# Fitting an antibody to a RelE/ParE family toxin

The surface covered by this binder runs along a helix near the start of the target chain, with edges that reach a short strand, a second helix and the C-terminal tail. The target is a type II toxin-antitoxin system toxin of the RelE/ParE family, from Pseudomonadota, and the binder is an antibody Fv.

Target sequence, possibly one domain of the protein: MTRSVEFKPAAQGDIAVAFAWYEAQRTGLGAEFLRAIATARDQLAHSADRYPVTRGVFRWIKLRRFPYALHFDIVADGVRVHACLHFRQSPTRWPGA

Starting design: VH: EVQLVESGGGLVQPGGSLRLSCAASGFTYDDPNPHWVRQAPGKGLEWVASIASFLRAISYADSVKGRFTISADTSKNTAYLQMNSLRAEDTAVYYCARQKGISDTYWGQGTLVTVSS VL: DIQMTQSPSSLSASVGDRVTITCRASQSILYLAAWYQQKPGKAPKLLIYSTSKDNSGVPSRFSGSRSGTDFTLTISSLQPEDFATYYCQQTHLFPLTFGQGTKVEIK

Folding the sequences together gives this model.
């Protein structure tokens, strides 16, 4: 059974900012970043409970090839993605901080 | 130079339809997250709709759900707002907003929609 | 839905004054508040995002802060170009919501 995965407004904004930055570095690099997001979304749909809780109810999954993580929680039969943060960003920006 | 140009506003009777467009120029890549925000004359800002094209995630304000449809054509770098079953309370200037870079949010000049008998 | 209750609705101030505008969220929005400036006939302009982060090109006299669900925009020394209407916005949950606005007028 798969879970629905919902990206909350802040997460959508985080992804758009990262996309724009990568695309400005090289045409097509933003598309590669979005494919890494899609892969992580699929992993969360199938296996979100494999990722341990790290703060309150929040968990995170590392993106392939990119130094970003999706921060999420699990509710009922769904996953809510709250943020997409670079590893070097302050922990005070993590959900639940 | 980056520009957003809204078009498609005008005068329409209650129950009518309009399609707003937001054409972007000067962008070197697709903006994945167009937004529509409206402002009634003399009033504050009201978020209307957002689309995250890659995520296929669409959200609407309750006041427009079922009547308005947001969409985007990434090949034309254009966002749309199809407005059906228009009501007098939909009278507003409609802005589109698109994000470029970390701290840059670009807004169009707005297009006026007037719904009146 | 998250309501953003902005106060005051208007204020009069002189050039050089310190101006404070507050916005209270009806529930937790974490740090996810933004502030916009709008002049008559113009589109809104983003000033502050994520509570306290300055948007590109925003003068240093603009700052933002948070205490729980209370968010504050401060203009440390008001300038002639700062007479405008200011809006807060929460970006935590859909539907995205704005405060009702604060009109800053010349005294």
């Amino acid at each position: 059974m798969t879970r629905s995965v919902e990206f909350k407004p802040a997460a959508q904004g985080d992804i758009a900012v990262a996309f724009a930055w990568y695309e400005a570095q090289r045409t097509g690099l933003g598309a590669e970043f979005l494919r890494a997001i899609a892969t992580a979304r699929d992993q969360l749909a199938h296996s979100a409970d494999r990722y341990p809780v790290t703060r309150g109810v929040f968990r995170w999954i590392k993106l392939r090839r990119f130094p970003y993580a999706l921060h999420f929680d699990i509710v009922a039969d769904g996953v809510r993605v709250h943020a997409c943060l670079h590893f070097r960003q302050s922990p005070t920006r993590w959900p639940g901080a | 130079e980056v520009q957003l140009v809204e078009s498609g506003g005008g005068l329409v009777q209650p129950g009518g339809s309009l399609r707003l467009s937001c054409a972007a120029s000067g962008f070197t890549y697709d903006d994945p997250n167009p937004h529509w925000v409206r402002q009634a004359p003399g009033k504050g800002l009201e978020w209307v709709a957002s689309i995250a094209s890659f995520l296929r995630a669409i959200s609407y304000a309750d006041s427009v759900k079922g009547r308005f449809t947001i969409s985007a054509d990434t090949s034309k770098n254009t966002a749309y707002l199809q407005m059906n079953s228009l009501r007098a309370e939909d009278t507003a200037v409609y802005y589109c907003a698109r994000q470029k870079g970390i701290s840059d949010t670009y807004w169009g000049q707005g297009t006026l929609v007037t719904v009146s008998s | 839905d998250i309501q953003m209750t902005q106060s005051p609705s208007s204020l009069s101030a002189s050039v050089g004054d310190r101006v404070t505008i507050t916005c209270r969220a009806s529930q937790s929005i974490l740090y996810l508040a933004a502030w916009y400036q709008q002049k008559p006939g113009k589109a809104p302009k983003l000033l502050i995002y994520s509570t306290s982060k300055d948007n590109s090109g925003v003068p240093s006299r603009f700052s933002g802060s948070r205490s729980g669900t209370d968010f504050t925009l401060t203009i440390s020394s008001l300038q002639p170009e700062d007479f405008a209407t200011y809006y807060c916005q929460q970006t935590h949950l859909f539907p995205l919501t704005f405060g009702q606005g604060t009109k800053v007028e010349i005294k």

The structures are computed, and each effect comes from comparing modelled interfaces, so nothing here is measured. Numbering is sequential along each chain. Binder residues are labelled heavy or light, and each variant is compared with the working design, the best one so far.

## 1. Light F94Y

Problem: What does adding a hydroxyl to light Phe94, in CDR-L3, do?

Solution: Predicted affinity decreases, and the mutation is dropped. The phenylalanine rests against target Pro9 and Gln12. The tyrosine variant cannot be placed reliably, so we can only infer that the extra polar group fits poorly there.

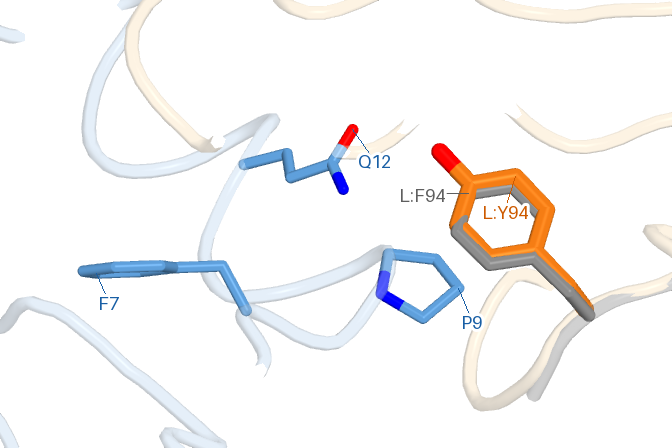
Light F94Y overlaid on the earlier pose, with the old side chain gray, the new one orange and target Phe7, Pro9 and Gln12 blue. In every panel, a dashed line is a polar contact in that particular model; the description keeps to bonds found in a majority of the models.

## 2. Heavy F54G and L55G

Problem: What happens when two neighbors in CDR-H2 both become glycine?

Solution: The pair is predicted to be deleterious and is not kept. Heavy Phe54 touches target Leu34, while heavy Leu55 lies against target Phe7, Gln12 and Ile15. Without them, the binding position is uncertain. Lost hydrophobic contact and a floppier loop are both plausible causes, and neither mutation can be blamed alone.

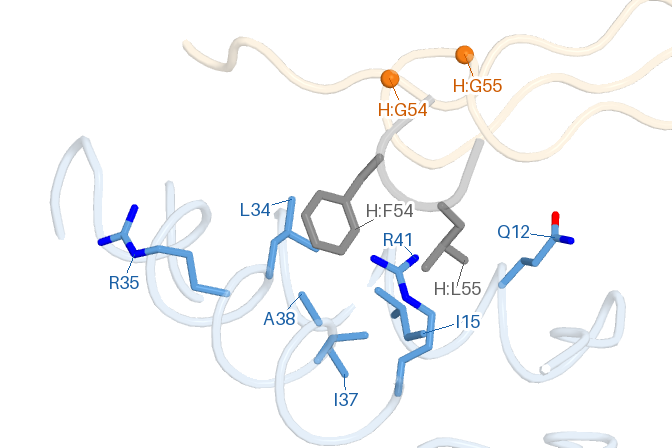
Heavy F54G and L55G overlaid on the earlier pose, near target Gln12, Ile15, Leu34, Ile37 and Arg41.

## 3. Light Y31N

Problem: How does asparagine compare with tyrosine at light position 31, in CDR-L1?

Solution: It lowers predicted affinity, so the tyrosine stays. Light Tyr31 hydrogen bonds to the backbone of target Arg93. Asparagine is also polar but may be too short to reach, although the variant yields no dependable structure to check.

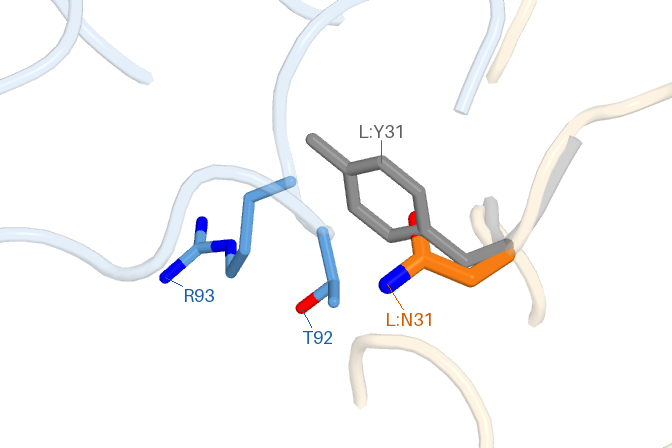
Light Y31N overlaid on the earlier pose, beside target Thr92 and Arg93.

## 4. Light L93S

Problem: What follows from replacing light Leu93, in CDR-L3, with a small polar residue?

Solution: Predicted affinity increases greatly, and this becomes the working design. The leucine leans on target Lys8, whereas the serine hydrogen bonds to it. A hydroxyl probably suits this charged neighbor better than a bulky hydrocarbon does. The gain comes even though light Tyr31 loses its bond to target Arg93.

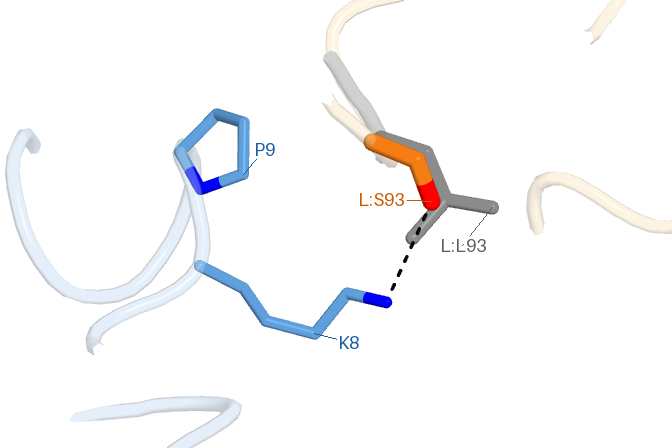
Light L93S beside target Lys8 and Pro9.

## 5. Heavy A52K and light H92W

Problem: What is the effect of larger side chains in both CDR-H2 and CDR-L3?

Solution: The combination is predicted to be strongly deleterious and is discarded. Heavy Ala52 sits against target Gln12, and light His92 grazes target Lys8 and Pro9. Either replacement might crowd the interface, but the variant has no trustworthy placement and their effects cannot be separated.

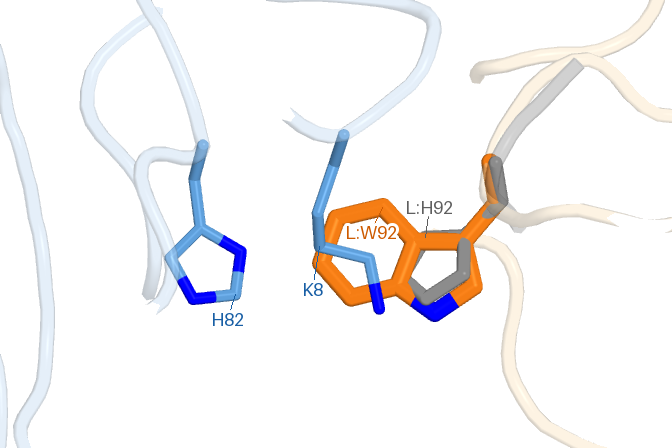
Light H92W overlaid on the earlier pose, near target Lys8 and His82.

## 6. Light L96G

Problem: What does removing the side chain of light Leu96, in CDR-L3, do?

Solution: Predicted affinity decreases sharply, and the leucine stays. It nestles against the ring of target Pro9. Glycine probably leaves that nonpolar surface uncovered and may loosen the loop, though the variant's pose is too uncertain to show this.

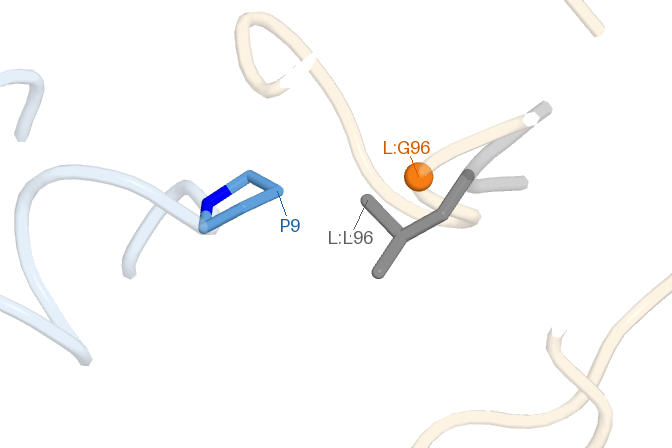
Light L96G overlaid on the earlier pose, next to target Pro9.

## 7. Light T91W

Problem: How does tryptophan fare in place of light Thr91, in CDR-L3?

Solution: The mutation is predicted to be neutral and is not adopted. Both residues only brush target Pro9 and Ala10, so the large ring appears to be tolerated without adding useful contact.

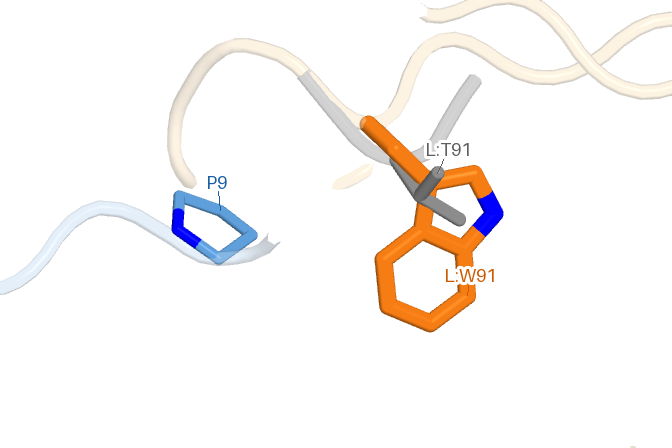
Light T91W near target Pro9.

## 8. Heavy D31E

Problem: What comes of lengthening the acidic side chain at heavy position 31, in CDR-H1?

Solution: Predicted affinity is about unchanged, so the working design stands. The aspartate has no consistent contact with the target, and the glutamate just skims target Ala16, whose methyl group offers nothing to a negative charge.

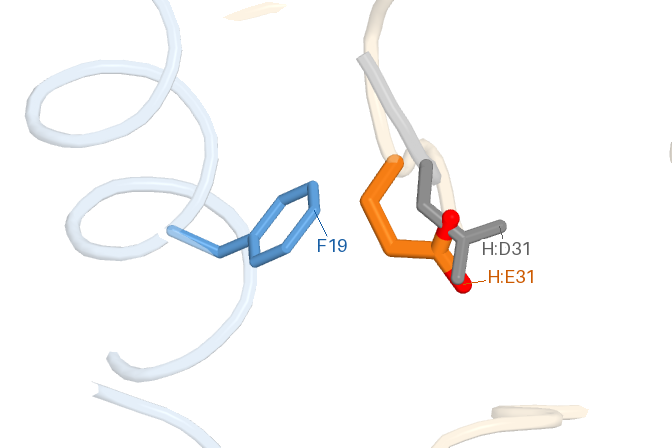
Heavy D31E with target Phe19.

## 9. Heavy D30V

Problem: What if heavy Asp30, in CDR-H1, becomes a nonpolar valine?

Solution: This is predicted to be beneficial and is carried forward. Both residues make only glancing contact with target Phe19, so the contacts do not explain the gain. Valine may simply be a more comfortable neighbor for an aromatic ring than a carboxylate is.

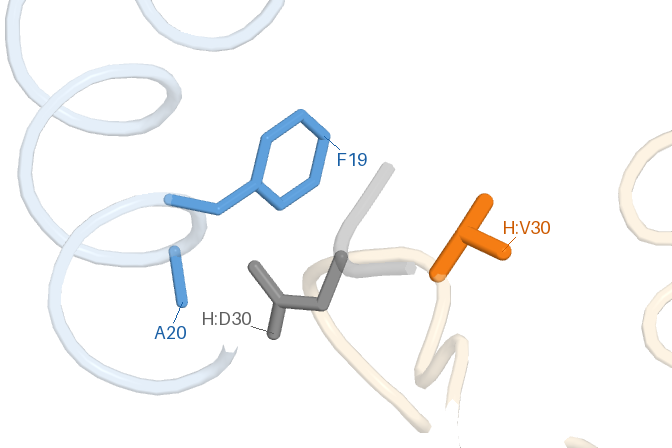
Heavy D30V near target Phe19 and Ala20.

## 10. Heavy A52Q and light T91V

Problem: What do a glutamine in CDR-H2 and a valine in CDR-L3 do together?

Solution: The pair is predicted to be neutral and is left behind. Heavy Gln52 keeps the alanine's contact with target Gln12 and adds a hydrogen bond to its backbone, while heavy Asn33 trades its own bond to that backbone for packing. One bond may merely replace the other.

Light Val91 stays as peripheral as the threonine. Light Leu30 gains contact with target Pro95 and light Tyr31 regains its bond to target Arg93, with no net predicted benefit.

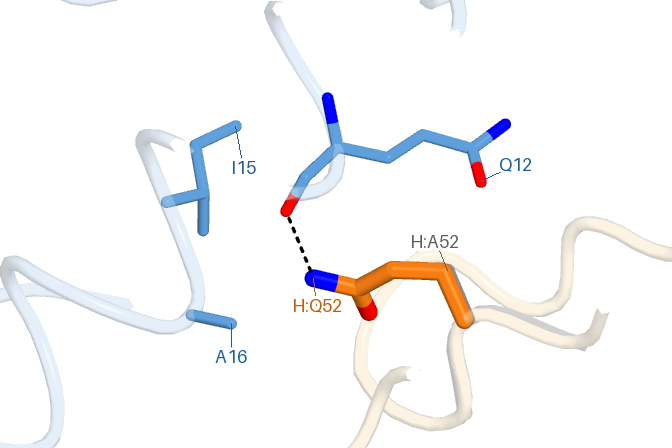
Heavy A52Q beside target Gln12, Ile15 and Ala16.

## 11. Heavy L55I

Problem: How does heavy Leu55, in CDR-H2, compare with its isomer?

Solution: Predicted affinity decreases with isoleucine, so leucine remains. Both touch target Phe7 and Gln12, and both hydrogen bond through their backbone to target Arg41. Isoleucine, however, loses contact with target Ile15. It branches closer to the backbone, which suggests that shape matters here as well as hydrophobicity.

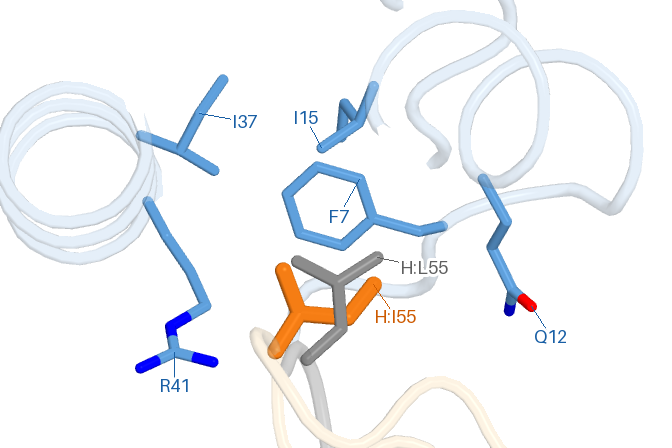
Heavy L55I among target Phe7, Gln12, Ile15, Ile37 and Arg41.

## 12. Heavy N33R and light L96M

Problem: What results from an arginine in CDR-H1 paired with a methionine in CDR-L3?

Solution: Predicted affinity increases, and both enter the working design. Heavy Asn33 hydrogen bonds to the backbone of target Gln12. The longer arginine bonds to the backbone of target Pro9 instead and lies along Gln12. Light Met96 preserves the leucine's contact with Pro9.

Nearby, heavy Phe54 shifts from target Phe19 to Ile15 and Ala16, and heavy Ile102 meets target Gly13. Heavy Pro32 and Ala52 lose their packing on target Ala16 and Gln12, respectively. The gain belongs to the pair, since neither mutation is made alone.

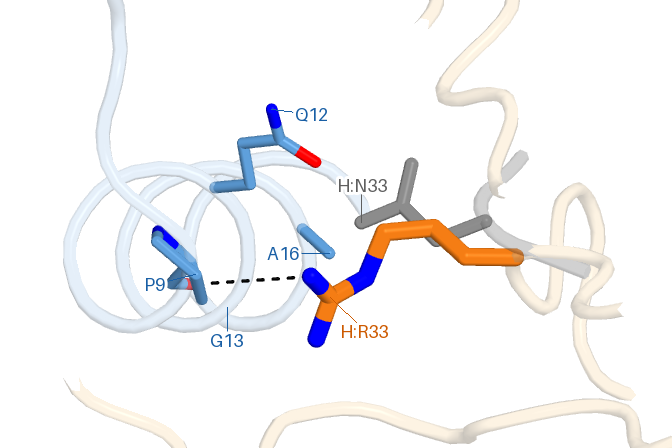
Heavy N33R beside target Pro9, Gln12, Gly13 and Ala16.

## 13. Heavy R33F

Problem: What happens with an aromatic ring at heavy position 33, in CDR-H1?

Solution: The mutation is predicted to be deleterious, and arginine stays. Phenylalanine touches target Gln12, Ile15 and Ala16, but its ring cannot supply the hydrogen bond to target Pro9. Heavy Leu55 also loses target Gln12 and Ile15, and heavy Phe54 loses Ala16. New contacts from heavy Pro32 to target Phe19 and heavy Phe54 to target Ile37 apparently do not compensate.

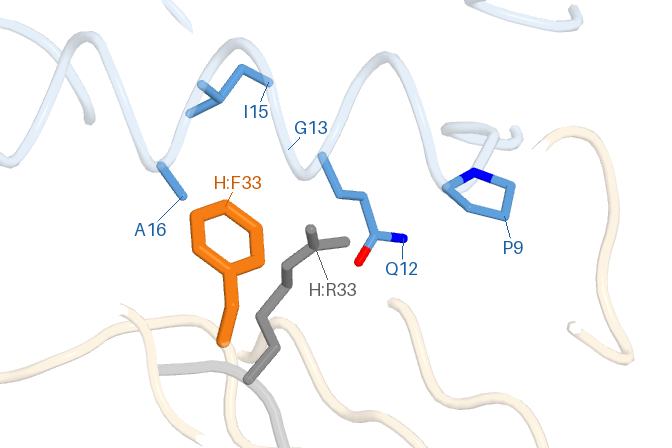
Heavy R33F near target Pro9, Gln12, Gly13, Ile15 and Ala16.

## 14. Heavy Y29K and light F94L

Problem: What is the effect of replacing aromatic residues in both CDR-H1 and CDR-L3?

Solution: There is a large decrease in predicted affinity, and neither is kept. Heavy Tyr29 rests on target Ala20 and hydrogen bonds to the backbone of Ala16, while lysine makes no lasting contact. Light Leu94 still reaches target Pro9 but gives up Gln12, and light Leu32 loses target Ala10. Both rings may matter, though their shares are unknown.

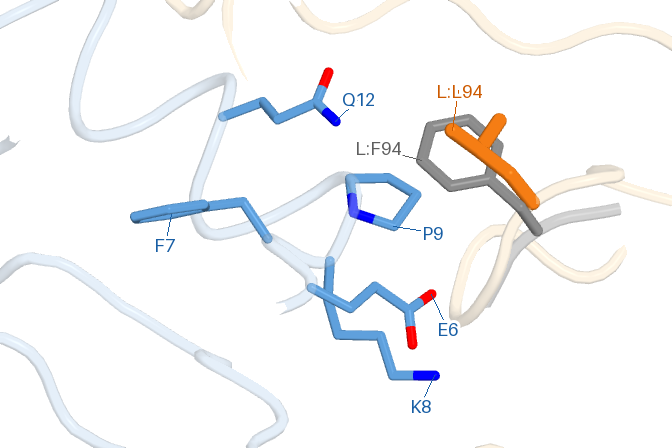
Light F94L beside target Glu6, Phe7, Lys8, Pro9 and Gln12.

## 15. Heavy I102R and light L32I

Problem: What do a positive charge in CDR-H3 and a leucine-to-isoleucine swap in CDR-L1 do?

Solution: Together they are predicted to be beneficial, and both are kept. Heavy Ile102 touches target Gly13, whereas arginine lies against target Ala10 and forms a salt bridge with Asp14. It also approaches the like charge of target Arg93.

Light Ile32 lets go of target Ala10, but light Tyr31 picks it up, and light Leu30 gains target Phe58 and His82. The salt bridge and the rearranged light-chain contacts could each contribute.

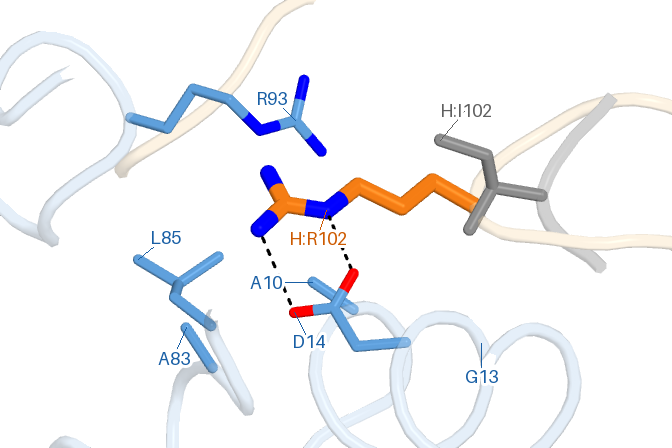
Heavy I102R near target Ala10, Gly13, Asp14 and Arg93.

## 16. Heavy R33F and light S93D

Problem: How does phenylalanine in CDR-H1 fare alongside an aspartate in CDR-L3?

Solution: Predicted affinity decreases, and the pair is set aside. Heavy Phe33 touches target Gln12 and Gly13 but again lacks the bond to Pro9. Light Ser93 by now only grazes target Lys8 and Pro9. Aspartate packs against Lys8 and forms a salt bridge with it, but sits near the negative target Glu6. Because R33F alone is deleterious in an earlier design, the aspartate's own effect is unclear.

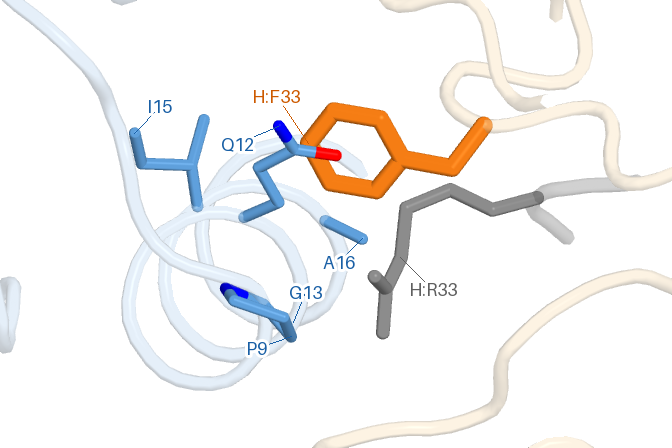
Heavy R33F with target Pro9, Gln12, Gly13, Ile15 and Ala16.

## The final design

Variant 15 is the best overall, carrying heavy D30V, N33R and I102R with light L32I, L93S and L96M. Its predicted affinity is far above that of the starting design, and its interface is modelled with confidence.

Final design: VH: EVQLVESGGGLVQPGGSLRLSCAASGFTYVDPRPHWVRQAPGKGLEWVASIASFLRAISYADSVKGRFTISADTSKNTAYLQMNSLRAEDTAVYYCARQKGRSDTYWGQGTLVTVSS VL: DIQMTQSPSSLSASVGDRVTITCRASQSILYIAAWYQQKPGKAPKLLIYSTSKDNSGVPSRFSGSRSGTDFTLTISSLQPEDFATYYCQQTHSFPMTFGQGTKVEIK

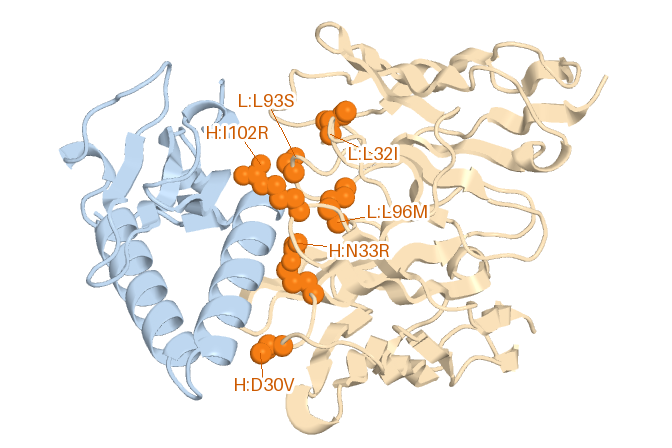
The final complex, with the target pale blue, the binder pale orange and side chains that differ from the start as orange spheres.

## What this target wants

The predictions favor well-fitted nonpolar side chains along the target's first helix. Light Phe94 and a leucine or methionine at light 96 cover target Pro9. Heavy Leu55 meets target Phe7, Gln12 and Ile15, and heavy Phe54 spans target Ile15, Ala16 and Leu34. Further along, heavy Tyr29 and Val30 meet target Ala20 and Phe19.

They also favor a few polar partners: a small serine at light 93 beside target Lys8, and light Tyr31 reaching the backbone of target Arg93. Heavy Arg33 bonds to the backbone of target Pro9 and heavy Arg102 pairs with target Asp14, though each arginine arrives with a second mutation.

The predictions argue against stripping the hydrophobic contacts down to glycine, and against tyrosine at light 94, asparagine at light 31, isoleucine at heavy 55, and phenylalanine at heavy 33 or aspartate at heavy 30. The changes tried at light 91 and heavy 31 make little predicted difference.